# Fitting a helical minibinder onto YbeY: what each mutation did at the interface

The surface to cover here is a mixed one on the endoribonuclease YbeY from Thermanaerovibrio. Aromatic side chains and prolines give it broad greasy areas, a loop carries acidic residues, and a short helical stretch offers a lysine beside a tyrosine. A binder for this patch therefore needs both hydrophobic packing and well-placed charge. YbeY is a bacterial enzyme involved in ribosomal RNA maturation.

The effects of each mutation, like the structures themselves, were inferred by computation from a structure prediction model's view of the interface, and nothing was measured.

Target, YbeY: MSISGSVPPLFEDLKETLEGAWERFLREHRSLIPHQVEGVEVSLSFVEPEAMREVNLKYRQVDSSTDVLSFPLWEEDGRFSPPVGWRWLPLGDVLVCVQDVEPLGEGDRARGVLLVIHHGFLHLLGFDHGDEEQRREMWLLQDELMGFTV

Starting binder, 77 residues: MKSKEEIIEELLEEFAEAAKELAKEYGFPEALAEEFAQRVQKSSAFKALKENGSPSDIVEFFLKQLPPFERMLRRLQ

Co-folded model of the target and the binder:
């Protein structure tokens, strides 16, 4: 498990924490990725609100900033469709705008940032929240990931 | 004078060639790069740019896809 991209020094410890949680998640959900895959990579970038607004307008036709955007590399018709036989698999990009992240519970912004990053990670694997069943599934998986995050 | 579709096709060819050059540089067959380029074309992100983006948006998108492909090649080498 590897995280690449522009991660500010303030969030460097976050990178290792996420790698640990995602590695455990994939180990416990091995059927989500091809059997031959020995490791995966996620590009994680922190962006300012104006940059996020530009990306959201460009890709989603929404002229506003948002907390997280994901760009799955292996998506076909809304499904996770990675190549077969690759031993190392890049999953795509997760972009985070901390300024738009809602604090969790007791004003815990750091936990809010973790939650939206896990949300972005699940999108790279083809999970979505277009209906109530999908939203419940994503919420359960996000909760599981948060439980792996020490 | 080129249509939007003709410009996009040329950009796709250039992207595929750049991926092939990377695969060759790391000692991998062109078929690996061809598979990569085909799957990038199927992404919702590319489809959104094809429909609503400029040619420069598509160039920027393709350039962003090459570093993760190169990192994968390095790990397999």
């Amino acid at each position: 498990m590897s995280i690449s991209g522009s991660v500010p020094p303030l969030f460097e410890d976050l990178k290792e924490t996420l790698e640990g949680a995602w590695e455990r998640f994939l180990r416990e959900h091995r059927s989500l990725i091809p059997h031959q895959v020995e490791g995966v990579e996620v590009s994680l970038s922190f962006v300012e609100p104006e940059a996020m607004r530009e990306v959201n307008l460009k890709y989603r036709q929404v002229d506003s900033s948002t907390d997280v955007l994901s760009f799955p590399l292996w998506e076909e018709d809304g499904r996770f469709s990675p190549p077969v036989g690759w031993r190392w698999l890049p999953l795509g990009d997760v972009l985070v705008c901390v300024q738009d992240v809602e604090p969790l519970g007791e004003g815990d912004r750091a936990r809010g940032v973790l939650l939206v990053i896990h949300h972005g990670f699940l999108h790279l694997l083809g999970f979505d929240h277009g209906d109530e069943e999908q939203r419940r599934e994503m919420w359960l998986l996000q909760d599981e990931l948060m439980g792996f995050t020490v | 004078m080129k249509s939007k579709e003709e410009i996009i096709e040329e950009l796709l060819e250039e992207f595929a060639e750049a991926a092939k050059e990377l695969a060759k540089e790391y000692g991998f067959p062109e078929a690996l790069a061809e598979e990569f380029a085909q799957r990038v074309q199927k992404s919702s992100a590319f489809k959104a740019l094809k429909e609503n983006g400029s040619p420069s948006d598509i160039v920027e998108f393709f350039l962003k896809q090459l570093p993760p492909f190169e990192r994968m090649l390095r790990r397999l080498q």

The starting binder used three of its helices. On helix 2, Leu32, Phe36 and Arg39 covered the target's Trp86, with Phe36 and Arg39 also reaching Trp74, while Lys42 formed a salt bridge with the target's Glu76. On helix 3, Ala45 and Leu49 sat on the target's Tyr59. On helix 4, Asp57 and Glu60 paired with the target's Lys58, Phe61 packed on Tyr59, and Arg71 paired with Glu41. Further along, Met72, Arg75 and Leu76 lay against the strand around the target's Trp88.

Mutations were tried one after another, each on the running best. The headings name them, so you can guess before reading on.

## Step 1: E35W

With E35W in place, binding to the target was predicted to be much weaker than for the running best. Glu35, on helix 2 of the binder, had made a hydrogen bond to the target's Trp86. With tryptophan there, the model settled on no docked arrangement worth trusting, so the new contacts can't be read. A likely reason is that a bulky, uncharged ring replaced a smaller acidic side chain. Glu35 stayed.

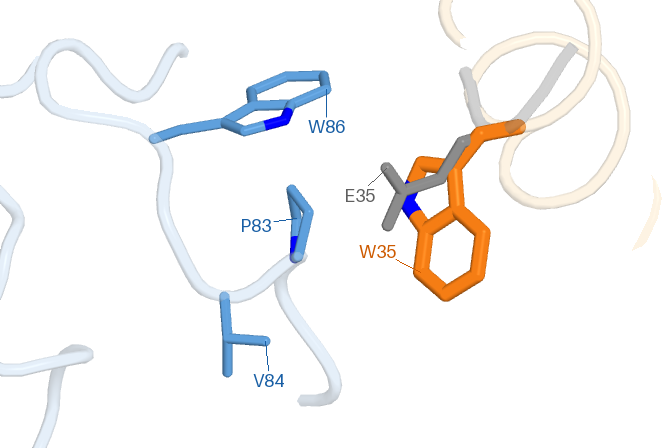
E35W in close-up, with the old side chain in gray, the new one in orange, and the target's Pro83, Val84 and Trp86 in blue. The close-ups each come from a single predicted structure, whose polar contacts are dashed; a bond that most other predictions lack is treated as absent in the text.

## Step 2: A45E

A45E, set against the running best, was predicted to underperform it by a wide margin. Ala45, at the start of helix 3, had packed its small side chain on the target's Tyr59. The glutamate version gave no reliable docked arrangement. Glutamate is both larger than alanine and charged, and either property could plausibly be unwelcome against an aromatic ring. The running best kept Ala45.

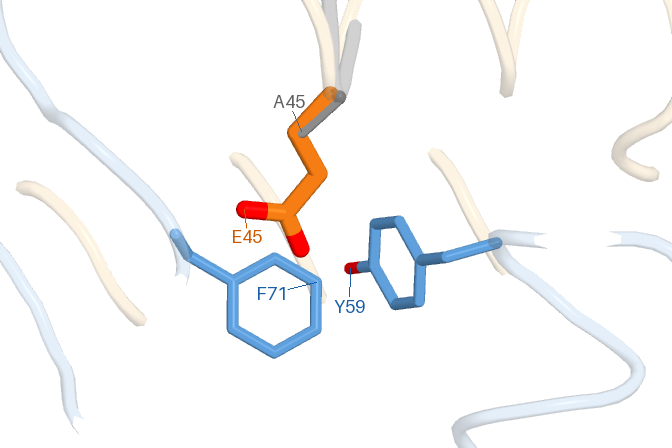
A45E laid onto the earlier design's pose, with the target's Tyr59 and Phe71.

## Step 3: P68F

When P68F was applied to the binder, predicted binding went down steeply. Pro68, on helix 4, had only grazed the target's Glu41 and Pro90, so little direct contact was at stake. Even so, the phenylalanine version lost any dependable docked arrangement. The extra size of the aromatic ring may have been too much for this edge of the interface, though the contacts can't confirm it. Pro68 was retained.

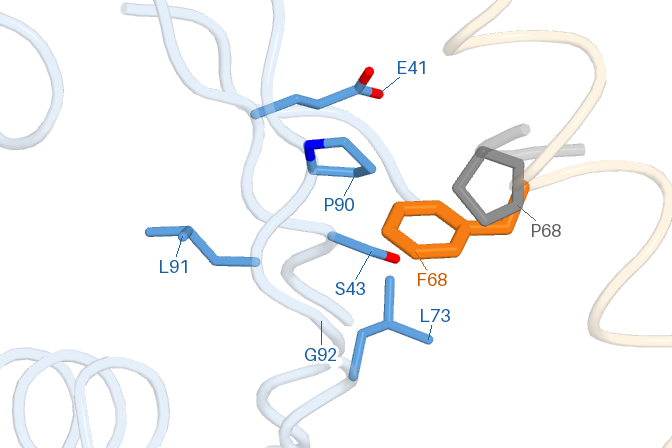
P68F in close-up, with the target's Glu41, Ser43, Leu73, Pro90, Leu91 and Gly92.

## Step 4: A45I

With A45I, the predicted hold of the binder on the target loosened. This was the same helix 3 position as in step 2, now with a greasy side chain instead of a charged one. Ile45 still packed on the target's Tyr59 and added Phe71. Elsewhere, the binder's Glu35 lost its hydrogen bond to Trp86, Leu49 lost its packing on Lys58, and Phe61 lost its packing on Tyr59. Bulk at position 45 probably cost more in neighboring contacts than it earned locally. Ala45 remained in the running best.

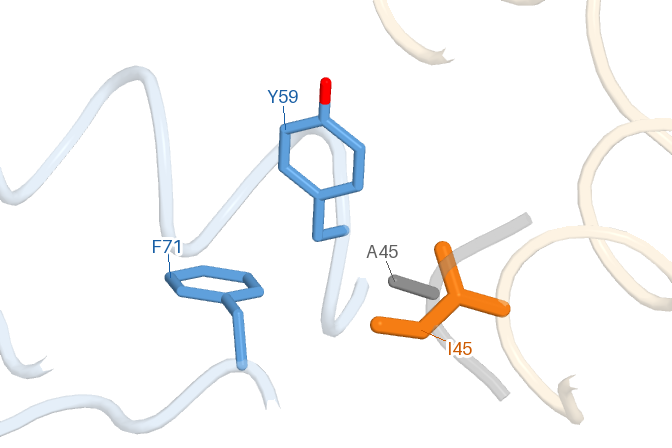
A45I in close-up, with the target's Tyr59 and Phe71.

## Step 5: L76M

According to the prediction, L76M made the binder better at holding the target. Leu76, near the end of helix 4, had packed on the target's Arg87 and Trp88. Met76 packed on Trp86 and Arg87 instead, and its backbone formed a hydrogen bond to Arg87. The binder's Arg39 also gained a hydrogen bond to the target's Ser81, while Glu35 lost the one to Trp86. Methionine's long, flexible, greasy side chain plausibly suits this aromatic stretch. L76M was carried forward, making a new running best.

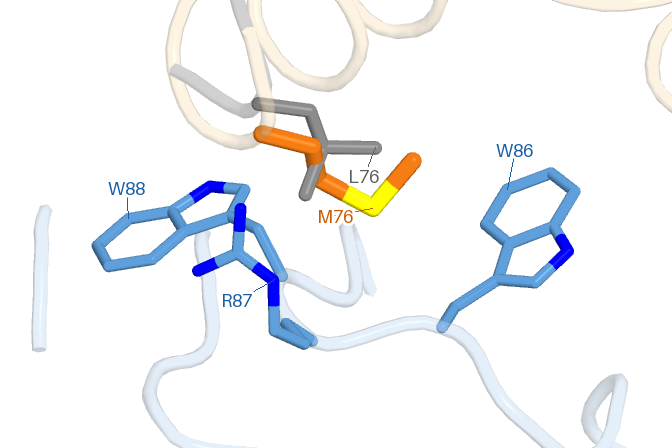
L76M in close-up, with the target's Trp86, Arg87 and Trp88.

## Step 6: E35K

Bearing the E35K substitution, the binder was predicted to bind the target much less strongly. In the running best, Glu35 now packed on the target's Pro83. Lys35 held no lasting contact with the target, and the binder's Arg39 lost its hydrogen bond to Ser81. Swapping a negative charge for a positive one is the obvious suspect, since the target contact given up was modest. The mutation was dropped and Glu35 kept.

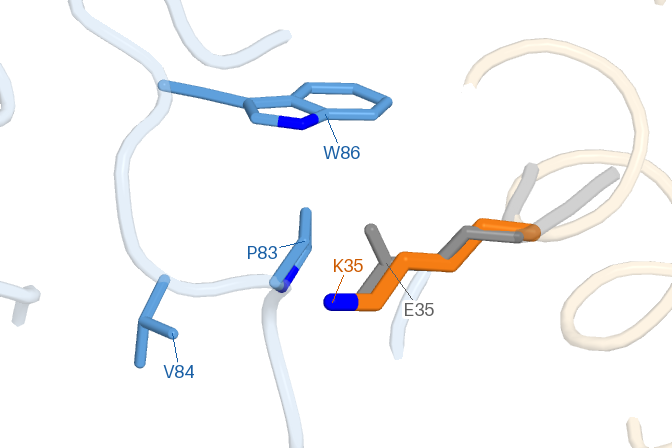
E35K in close-up, with the target's Pro83, Val84 and Trp86.

## Step 7: K42A

With K42A in place, binding was predicted to be far weaker than for the running best. Lys42, on helix 2, had packed on the target's Glu76 and formed a salt bridge with it. Ala42 was too short for either role and made only passing contact with Glu75 and Glu76. The loss of a positive charge facing this acidic loop is the likely cause. Lys42 stayed in place.

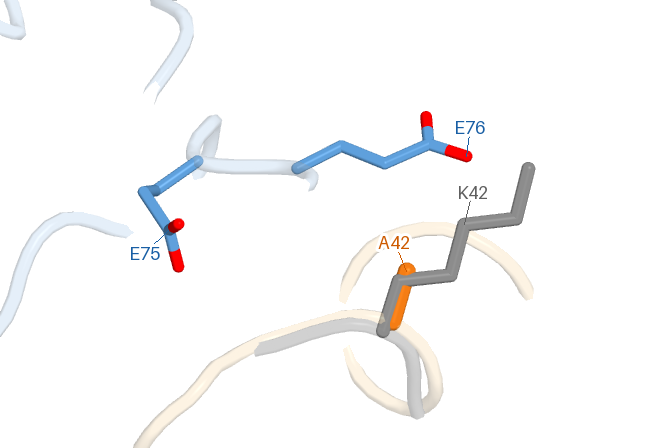
K42A in close-up, with the target's Glu75 and Glu76.

## Step 8: S43T

S43T, set against the running best, was predicted to outperform it. Ser43 lies in the loop between helices 2 and 3 and had brushed the target's Pro72 and Glu75 without really packing. Thr43 packed on the target's Leu73. That came with losses elsewhere: the binder's Arg39 gave up a hydrogen bond to Ser81, and Phe69 its packing on Trp86. Threonine's additional methyl group probably helped by giving Leu73 something greasy to touch. S43T joined L76M in the running best.

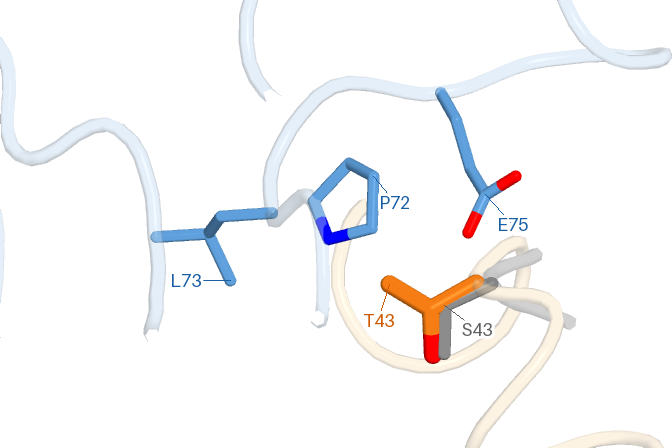
S43T in close-up, with the target's Pro72, Leu73 and Glu75.

## Step 9: F61V

When F61V was applied to the binder, predicted binding dropped sharply. Phe61, on helix 4, had packed on the target's Tyr59. Val61 still did, and the binder's Ala45 even picked up packing on Phe71. The list of contacts therefore doesn't account for so large a fall. The best inference is that the smaller, non-aromatic side chain covered Tyr59 less well. Phe61 was kept.

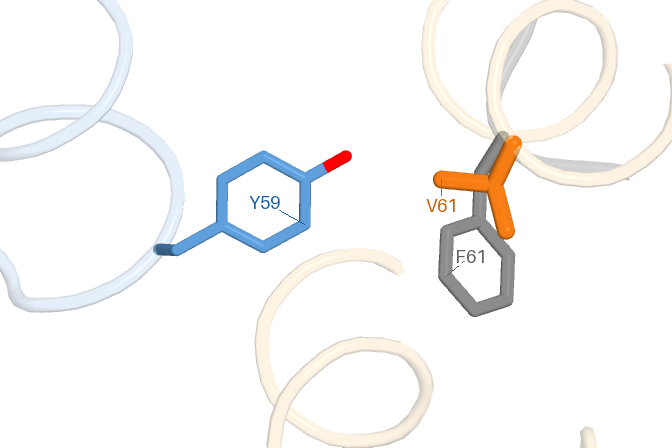
F61V in close-up, with the target's Tyr59.

## Step 10: R39W

With R39W, the predicted hold of the binder on the target loosened greatly. Arg39, on helix 2, had packed on the target's Trp74 and Pro83 while its side chain formed a hydrogen bond to the backbone of Ser81. Trp39 packed on Trp74 and Ser81 but lost that hydrogen bond, and the binder's Met76 let go of Trp86 and Trp88. Tryptophan offers aromatic surface but not arginine's positive charge, which probably mattered here. Arg39 remained.

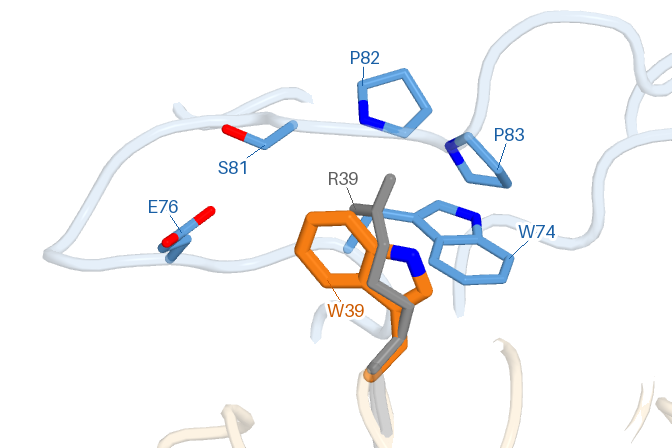
R39W in close-up, with the target's Trp74, Glu76, Ser81, Pro82 and Pro83.

## Step 11: N52V

According to the prediction, N52V made the binder no better or worse at holding the target. Asn52, on helix 3, had packed on the target's Gln61, and Val52 did the same. Since a polar side chain and a greasy one of similar size performed alike, polarity at this position seems to matter little. The running best was left unchanged, with Asn52.

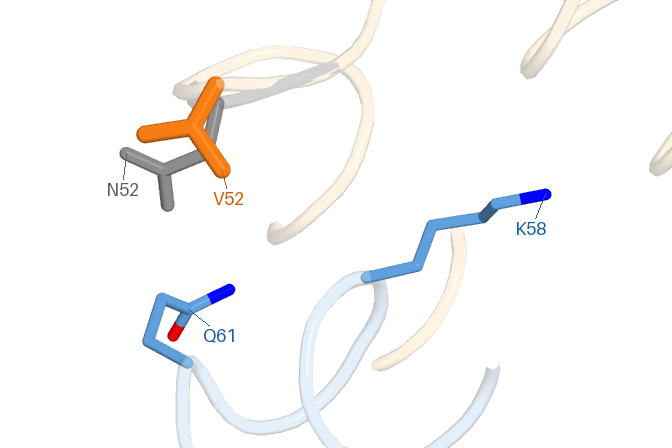
N52V in close-up, with the target's Lys58 and Gln61.

## Step 12: P68T

Bearing the P68T substitution, the binder was predicted to bind the target with about the same strength. This returned to the helix 4 position of step 3. Where Pro68 had only skimmed the target's Glu41 and Pro90, Thr68 packed on Pro90, and the binder's Glu35 regained its hydrogen bond to Trp86. Neither gain showed up as stronger predicted binding. Threonine is much smaller than phenylalanine, which may be why it was tolerated. Pro68 stayed in the running best.

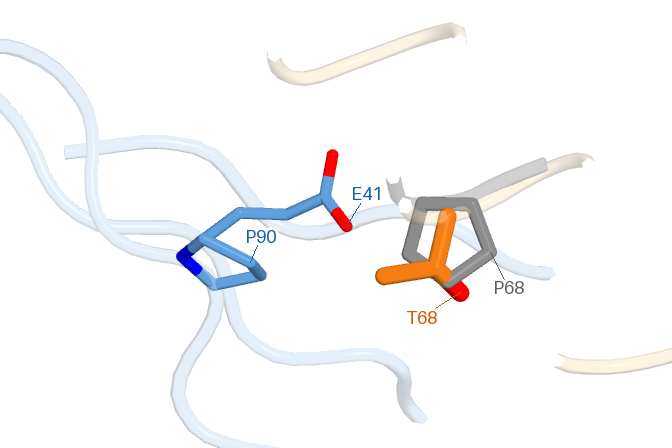
P68T in close-up, with the target's Glu41 and Pro90.

## Step 13: R39Q

With R39Q in place, binding was predicted to be weaker than for the running best. Gln39 stayed on the target's Trp74, added packing on Leu73, and made side-chain hydrogen bonds to the backbones of Leu73 and Glu75. It lost Pro83 and the bond to the backbone of Ser81. The binder's Glu35 gained a hydrogen bond to Trp86, but Phe36 lost its packing on Trp74 and Lys42 its packing on Glu76. Glutamine is polar but uncharged, so arginine's positive charge or greater length was probably missed. Arg39 was kept.

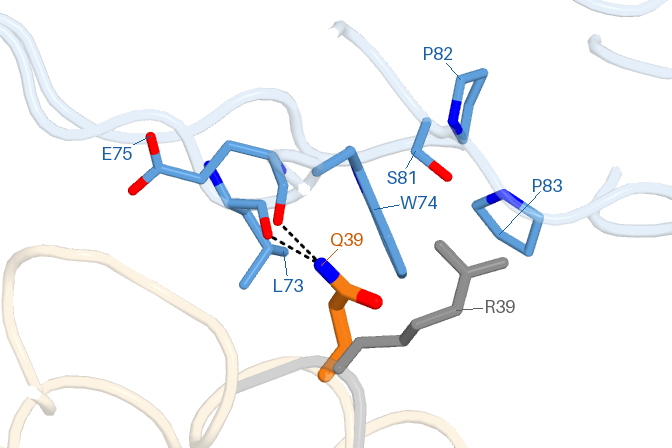
R39Q in close-up, with the target's Leu73, Trp74, Glu75, Ser81, Pro82 and Pro83.

## Step 14: A48V

A48V, set against the running best, was predicted to match it. Ala48, on helix 3, had packed on the target's Tyr59, and Val48 did too. The binder's Asn52 lost its packing on Gln61, with no clear penalty. A modest increase in greasy bulk seems to be tolerated here. Ala48 stayed.

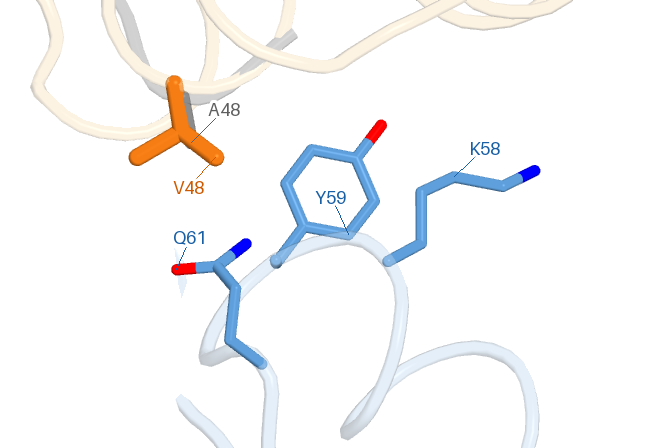
A48V in close-up, with the target's Lys58, Tyr59 and Gln61.

## Step 15: T43F

When T43F was applied to the binder, predicted binding fell a long way. Thr43, the loop residue introduced in step 8, had packed on the target's Leu73. With phenylalanine there, no credible docked arrangement emerged. A large ring was probably too big for a spot where one added methyl group had fitted. Thr43 was retained.

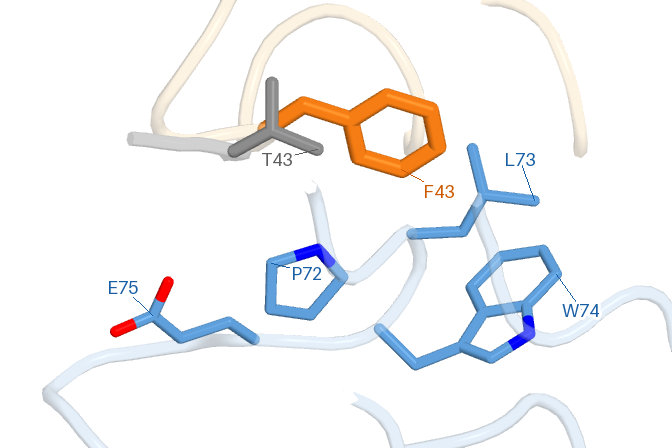
T43F in close-up, with the target's Pro72, Leu73, Trp74 and Glu75.

## Step 16: E35Q

With E35Q, the predicted hold of the binder on the target loosened. By now Glu35 only brushed the target's Pro83 and Trp86. Gln35 made a hydrogen bond to Trp86, yet the binder's Arg39 lost its packing on Pro83. The new bond evidently did not compensate. Glutamine is close to glutamate in size, so the missing negative charge is the likeliest culprit, though the contacts don't show what that charge was doing. Glu35 remained.

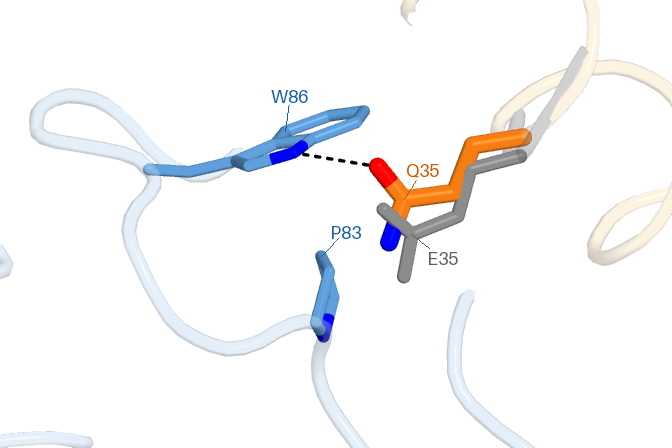
E35Q in close-up, with the target's Pro83 and Trp86.

## Step 17: V40Y

According to the prediction, V40Y made the binder worse at holding the target. Val40, on helix 2, had scarcely met the target's Leu73. Tyr40 packed on it, but the binder's Phe36 lost its own packing on the same leucine. The larger side chain seems to have displaced a useful contact rather than added one. Val40 was kept.

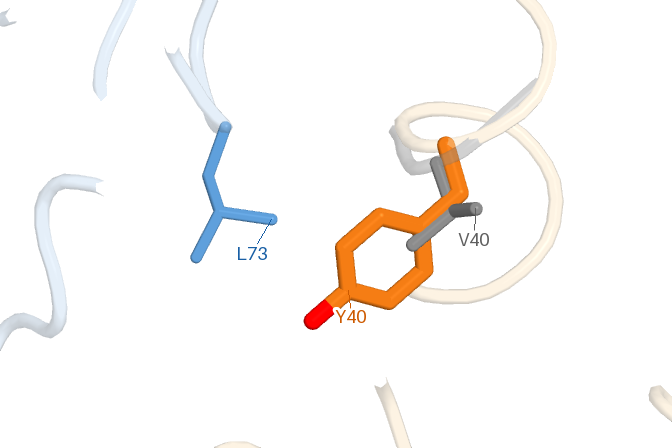
V40Y in close-up, with the target's Leu73.

## Step 18: R75K

Bearing the R75K substitution, the binder was predicted to bind the target with roughly unchanged strength. Arg75, on helix 4, had made a hydrogen bond to the target's Ser2 and packed on Trp88. Lys75 kept the packing and lost the bond. Both side chains are long and positively charged, which may be enough here. Arg75 stayed in the running best.

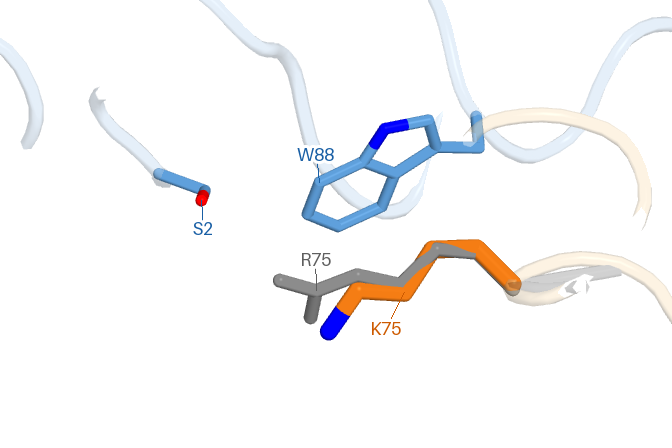
R75K in close-up, with the target's Ser2 and Trp88.

## The overall best

The overall best was the starting binder with S43T + L76M, predicted to bind far more strongly than the start. In its modelled complex, Thr43 packed on the target's Leu73, while Met76 packed on Trp86, Arg87 and Trp88 and made its backbone hydrogen bond to Arg87.

Final binder: MKSKEEIIEELLEEFAEAAKELAKEYGFPEALAEEFAQRVQKTSAFKALKENGSPSDIVEFFLKQLPPFERMLRRMQ

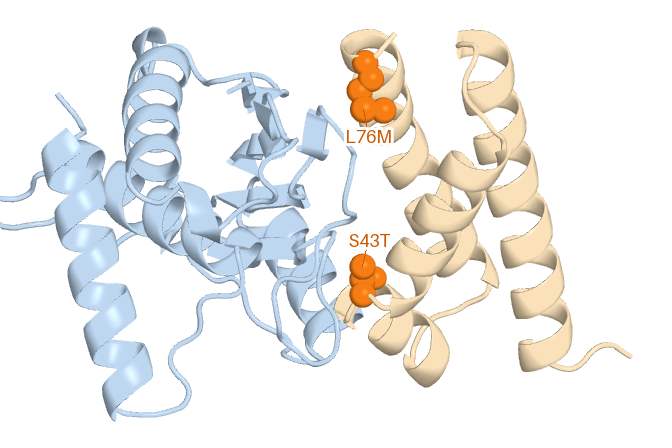
The whole final complex, with the target in pale blue, the binder in pale orange, and the side chains that differ from the start as orange spheres.

## What this target wants from a binder

The predictions favor keeping positive charge on helix 2. Lys42 faces the target's Glu76, and its loss was costly. Arg39 did better than either tryptophan or glutamine, so aromatic surface or polarity alone was not a substitute. Glu35 should stay acidic: tryptophan, lysine and glutamine all lowered predicted binding, even though glutamine made a hydrogen bond to the target.

Around the target's Tyr59, the predictions favor a large aromatic side chain at position 61 and a small one at 45. Position 48 accepted valine as readily as alanine. Near the target's Leu73, threonine suited position 43, but phenylalanine did not, and tyrosine at 40 seemed to compete with Phe36. Along the target's Trp86 to Trp88 stretch, a flexible, greasy methionine at 76 was favored over leucine.

Some positions look forgiving: 52 took asparagine or valine, 75 took arginine or lysine, and 68 took proline or threonine, though not phenylalanine. The main things to avoid are bulky side chains in tight spots and the removal of charges at 35, 39 and 42. A new contact is not a gain in itself, since several mutations added one and still lowered predicted binding. Whether any of these binders holds YbeY in reality remains unknown.